Client: The target is the reductase component of 3-hydroxy-9,10-secoandrosta-1,3,5(10)-triene-9,17-dione monooxygenase, from Chloroflexota.

Target sequence: MDNALKKTVLRLFTYGLYAATTKQGDDVGVMTVNWLTQCSFDPPLLALAVEADSHSRQVIEASGTFALNLYESGQRELAGSLGRTFRKHPEKITEVAWQPGPATGSPLLENALGWVECKVTSSLPTGDHILFVAEVVEAGLNREGVPLTLKETGFKYAG

Starting nanobody, numbered sequentially: QVQLVETGGGLVQPGGSLRLSCAASGFTFSFALMGWARQVPGKGLEWVSYIDVMEDTDYQSSVKGRFTISRDNAKSTVYLQMNSLKPEDTAVYYCARGPGSAFEPNDLGNYDYWGQGTQVTVSS

Computed backbone of the complex, before any changes:
Amino acid sequence: MDNALKKTVLRLFTYGLYAATTKQGDDVGVMTVNWLTQCSFDPPLLALAVEADSHSRQVIEASGTFALNLYESGQRELAGSLGRTFRKHPEKITEVAWQPGPATGSPLLENALGWVECKVTSSLPTGDHILFVAEVVEAGLNREGVPLTLKETGFKYAG
Amino acid sequence: QVQLVETGGGLVQPGGSLRLSCAASGFTFSFALMGWARQVPGKGLEWVSYIDVMEDTDYQSSVKGRFTISRDNAKSTVYLQMNSLKPEDTAVYYCARGPGSAFEPNDLGNYDYWGQGTQVTVSS
């Protein structure tokens, strides 16, 4: 397989961009993610791949819950900032306004277009990521707008 | 216990070359973003170069065309070949590791483990 061609083709897929948030007691995780798809209507399931070596992965495993917060078009700088490593920037979540979710307690970002709260039903190691399958248990919309995409940002988290 | 150990620094004349090496241990090297940063005397830490898991590379504008980053996953080692060195390249050079591939790999906030550094001195 030609690695340059593989990288080119994998970057042709369309990706959204989201802040994954999670909370277990005082331990809070936030990270920018793009490897998300719906995988069932009934129950309403999502599949989210989270970097295995991340703080948020640990908090999701401990809590069994997370929220996905949809970035709006124009929020590239916020997405980059929340994508920084927790070890370097453990106070990331304090830089944004949020409310605890009514179903899971996961942080819901006020700057997001909308959000879903999820309860993990299963997980699978997938190389350098962990794939979480999770049921949507609550949803909300903060405002109407155009969702942020990976393409708009020029970020290259694929290949 | 992540460890990054830089070697290959030293004193070199302007126009000369050095090759820095960073031996990595304590993690799966092939899953990591690797980068170089430098501390110029009297200035803050600045990003120099990265190479990610897909072997995409980029460089700070002042070193582009002169420096080349590479990785050898079998040896868990990242390299920085520095050619056409200038006095302004004098700095402590640090190897850094980030998780996987970052959204902004030229942002130092994406690197969670750092080496001890190696001194490069370009003497006029």

Consultant: All the structures and changes in binding here are predictions, not measurements.

Client: Suppose F103→L/E104→Y goes into the starting binder, our template. What happens to binding?

Consultant: It is predicted to weaken. Both positions are in the binder's CDR3 loop. F103 nestles among the target's L17, T32, V33, N34, L150, F155 and Y157, while E104 forms a salt bridge with target R76 and touches F155. The variant cannot be placed reliably, and this round does not separate the two edits.

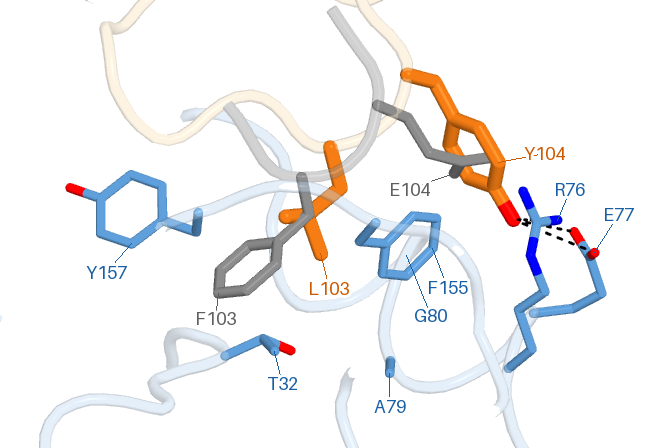
F103→L/E104→Y near target T32, R76, F155 and Y157, with old side chains gray, new ones orange and target residues blue. Throughout, dashed lines are the polar contacts of just the one model drawn; the discussion ignores those that don't recur across predictions.

Client: How does the D112→S variant bind compared with the template?

Consultant: More weakly, by prediction. In CDR3, D112 rests against target R87 and makes a backbone hydrogen bond to it. Serine keeps the packing but loses the bond, and a new salt bridge from binder E104 to target R84 apparently fails to compensate.

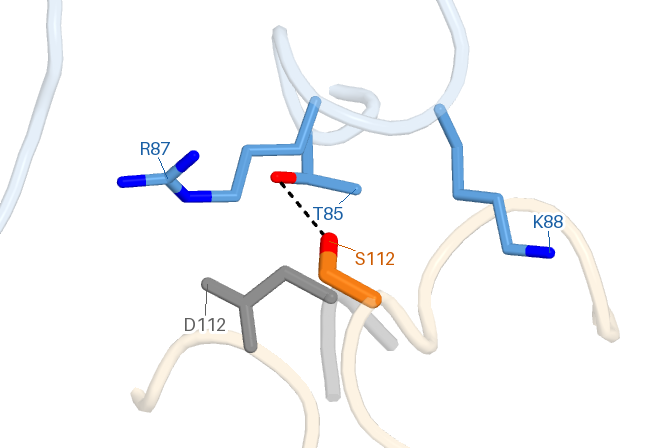
D112→S beside target T85, R87 and K88.

Client: Does E104→G hurt binding?

Consultant: Yes, the predicted damage is large. Glycine has no side chain to reach target R76 or F155, and it may also loosen CDR3 right beside F103. That is inference, since no dependable bound structure emerges.

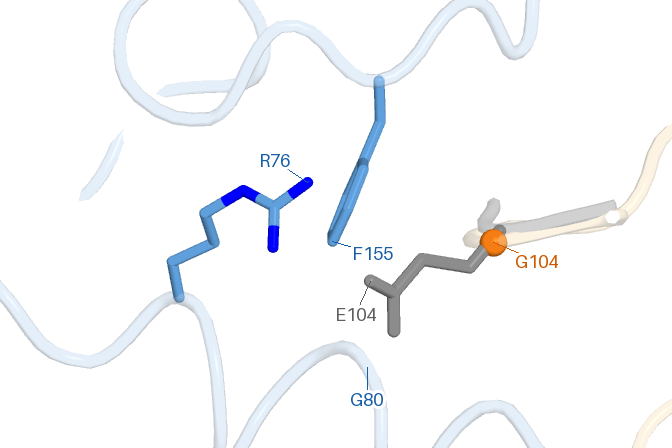
E104→G, laid onto the template's pose, with target R76, G80 and F155.

Client: Is G109→D/N110→A something I'd regret ordering?

Consultant: Probably; computed binding gets worse. In CDR3, G109 makes a backbone-to-backbone hydrogen bond with target T85. Aspartate trades that for packing against target R84 and a salt bridge to K88, while position 110 only grazes the target either way. Binder S101 gains hydrogen bonds to target E51, but binder D107 loses its bridge to R84, and F103 loses touch with target V33. The loop seems to settle less favorably, though neither edit can be singled out.

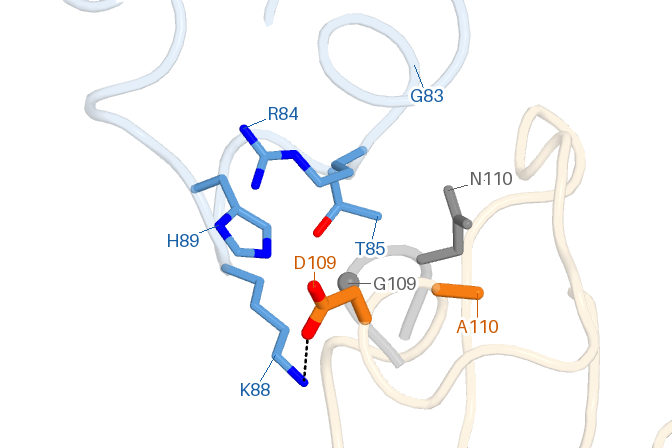
G109→D/N110→A with target R84, T85 and K88.

Client: Does the F31→I/D112→Y variant lose affinity?

Consultant: Yes, a loss is predicted. In the template, F31 of CDR1 lies against target D128, and D112 holds target R87. The variant's placement is too uncertain to show what replaces those contacts. Disturbing the hold on R87 would fit the serine result, but either edit could be responsible.

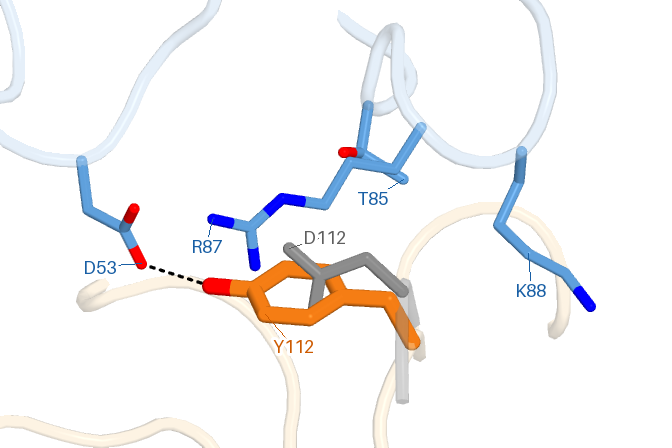
D112→Y with target D53, T85, R87 and K88.

Client: Suppose we introduce E104→W. What happens?

Consultant: Binding is expected to weaken. Tryptophan leans on target G80, giving up the R76 salt bridge and the F155 contact, while binder N110 picks up packing against target R84. The setback is smaller than with glycine, so bulk may recover something, but it seems a poor substitute for an acid facing arginine.

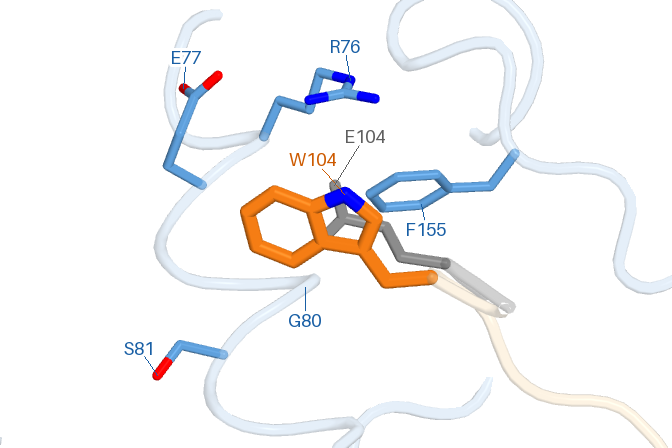
E104→W with target R76, G80 and F155.

Client: Describe how S101→L binds relative to the template.

Consultant: It is modelled as binding more weakly. The small, polar S101 in CDR3 sits against target Y157. Leucine might seem a reasonable partner for an aromatic ring, but there is no trustworthy pose for it, and the contacts do not explain the decline.

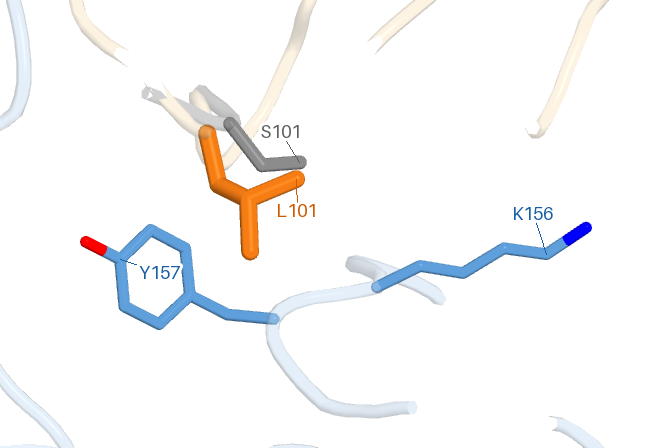
S101→L beside target K156 and Y157.

Client: Does G100→K/F103→L hurt binding?

Consultant: Yes, severely, according to the prediction. G100 in CDR3 makes a backbone hydrogen bond to target E51, and F103 fills the largely hydrophobic patch around target L17, L150 and F155. Lysine could in principle pair with E51, but the variant has no settled placement to support that idea, and the two edits' costs are entangled here.

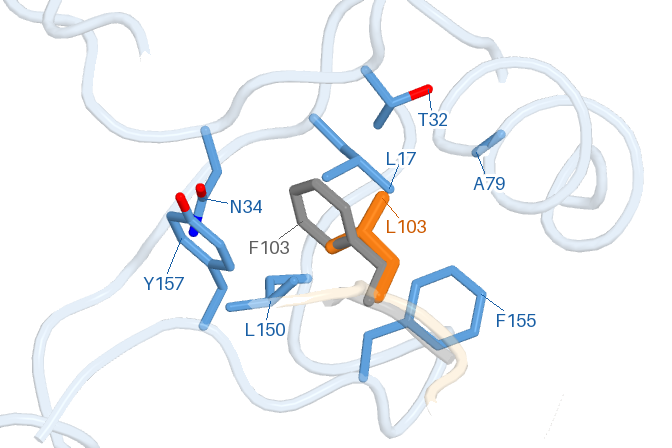
F103→L, one edit of the pair, with target L17, L150, F155 and Y157.

Client: Would I regret ordering M54→W/D107→Y?

Consultant: Probably; predicted binding gets far worse. M54 in CDR2 fits against target K7, R11, A158 and G159, and D107 in CDR3 pairs with target R84. A rigid tryptophan may crowd the space a flexible methionine occupies, and tyrosine removes the charge that R84 pairs with. Without a reliable structure, both remain conjecture.

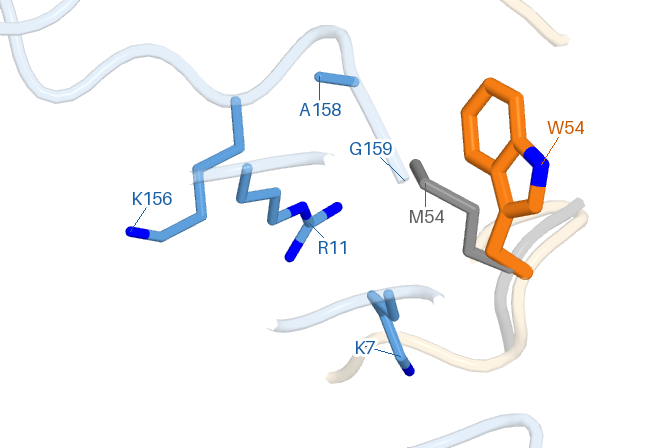
M54→W among target K7, R11, A158 and G159.

Client: Does the D56→N variant lose affinity?

Consultant: Yes, the computed loss is large. D56 in CDR2 lies against target K7 and forms salt bridges with both K7 and R11. The variant's contacts are uncertain, but asparagine is nearly the same size and neutral, which points to the negative charge as what matters.

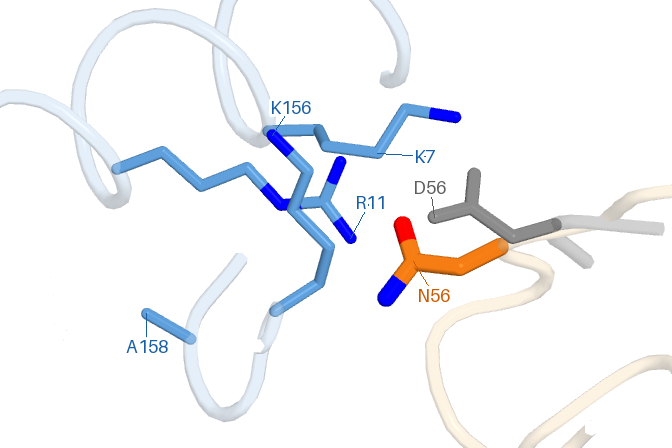
D56→N with target K7, R11, K156 and A158.

Client: Suppose F103→L goes in by itself. What happens?

Consultant: Binding is predicted to weaken, so the starting design remains the template. No convincing pose emerges, but leucine probably cannot cover the broad patch as phenylalanine does, or offer a ring to target F155 and Y157. Since G100→K/F103→L fares much worse, the lysine probably adds a penalty in that pair.

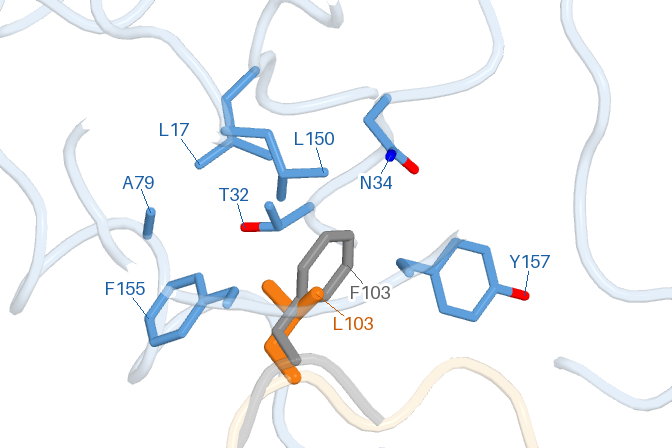
F103→L with target L17, T32, N34, L150, F155 and Y157.

Client: How does G100→I/S101→K compare with the template?

Consultant: It is predicted to bind more tightly, and it becomes the new template. I100 keeps the backbone hydrogen bond to target E51 and adds packing against E51 and D128. K101 still lies along target Y157 and reaches the backbone of K156 with a hydrogen bond, although it brings a positive charge near target R11.

Elsewhere, binder F31 leaves target D128, M54 leaves target A158, and R97 loses its salt bridge to target D53. The new contacts apparently outweigh these costs. Lysine has a polar tip that leucine lacks, which may suit position 101, but neither edit can take the credit alone.

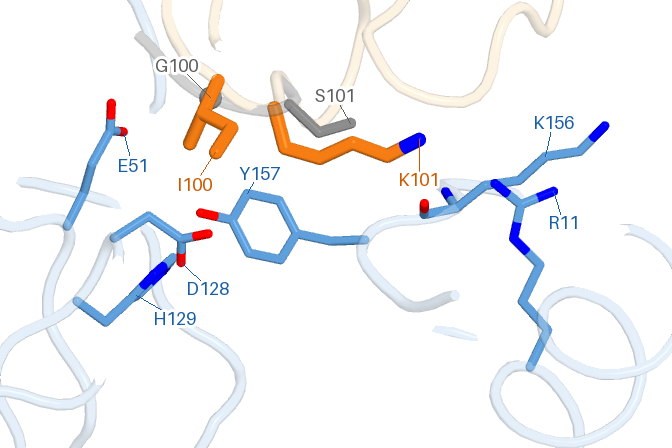
G100→I/S101→K with target R11, E51, D128, K156 and Y157.

Client: Does F31→R hurt this template's binding?

Consultant: No, it is predicted to help, and it joins the template. By now F31 has no stable contact with the target, and arginine only brushes target G127 and D128. A positive charge near that acid, or the removal of an idle hydrophobic ring, could be useful, but such faint contacts do not establish the reason.

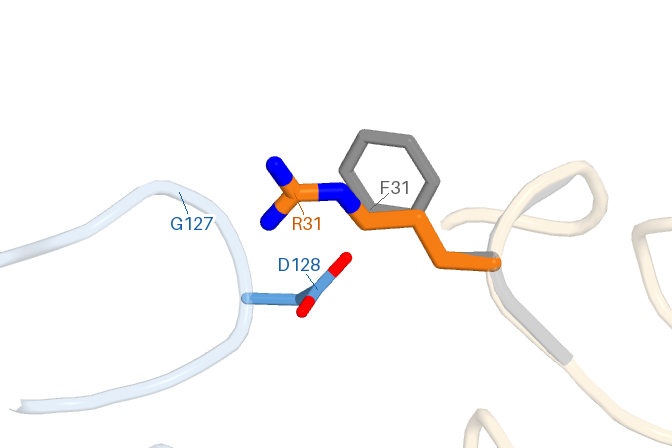
F31→R near target G127 and D128.

Client: Is Y113→Q an order I'd regret?

Consultant: Not really; predicted binding is about the same, and the template keeps Y113. This CDR3 tyrosine rests on target R87, whereas glutamine makes no lasting contact. Meanwhile, binder D112 gains a salt bridge to R87, and binder R97 comes close to that same positive charge. The gain and the costs may roughly cancel.

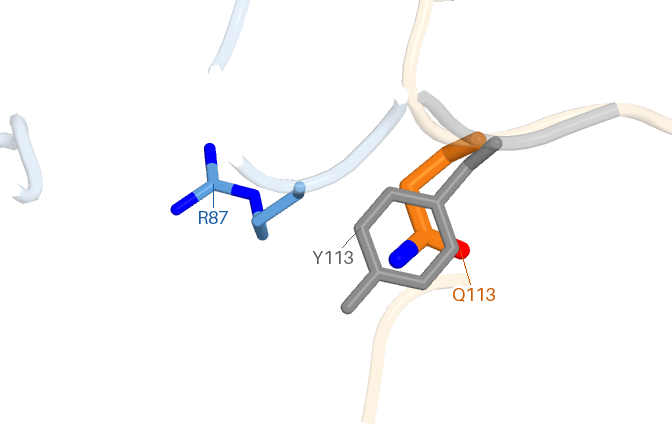
Y113→Q beside target R87.

Client: Does the D56→A variant lose affinity?

Consultant: Yes, predicted affinity falls sharply, so D56 stays. Alanine loses both salt bridges and scarcely reaches target K7, and the binder's neighboring M54 comes away from target K7 and G159. Together with the asparagine result, this suggests that the acid anchors this part of CDR2.

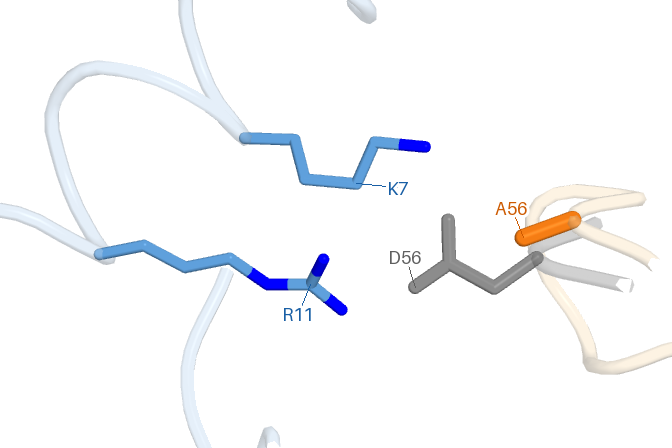
D56→A with target K7 and R11.

Client: Which design ranks best overall?

Consultant: The one carrying F31→R/G100→I/S101→K. It is predicted to bind far better than the start, with moderate confidence in its modelled interface.

Its sequence is: QVQLVETGGGLVQPGGSLRLSCAASGFTFSRALMGWARQVPGKGLEWVSYIDVMEDTDYQSSVKGRFTISRDNAKSTVYLQMNSLKPEDTAVYYCARGPIKAFEPNDLGNYDYWGQGTQVTVSS

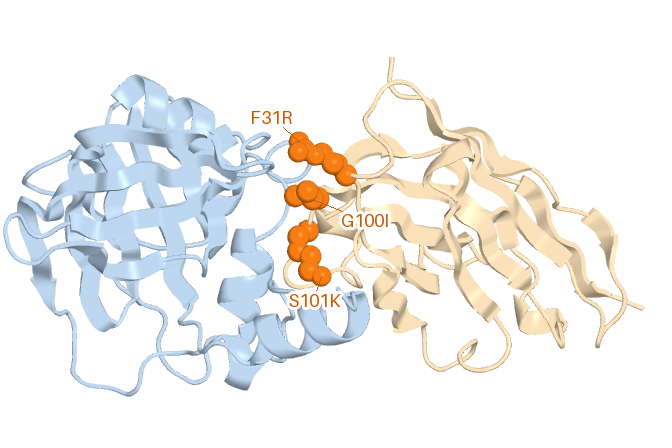
The whole final complex, with the target pale blue, the binder pale orange and the side chains from F31→R/G100→I/S101→K as orange spheres.

Client: So what does this target want from a binder?

Consultant: The predictions favor an aromatic anchor supported by well-placed acids. On the binder, F103 fills the patch around target L17, L150, F155 and Y157. D56 pairs with target K7 and R11, and E104 with target R76, all on helices. The flexible M54 against target K7, D107 facing target R84, and G109 bonding to the backbone of target T85 also look worth keeping, though the evidence for them comes from paired edits. Beside target R87, aspartate is favored over serine at 112, while 113 tolerates glutamine.

They also favor I100 and K101 together, a branched hydrophobic side chain against target E51 and D128 and a long, polar-tipped one along Y157. With those in place, arginine is preferred to phenylalanine at 31.

For predicted binding, avoid neutralizing D56 or E104, shrinking F103 to leucine, placing leucine at 101 and, probably, lysine at 100. Every variant that swaps an interface acid for a bulky aromatic is also predicted to bind worse.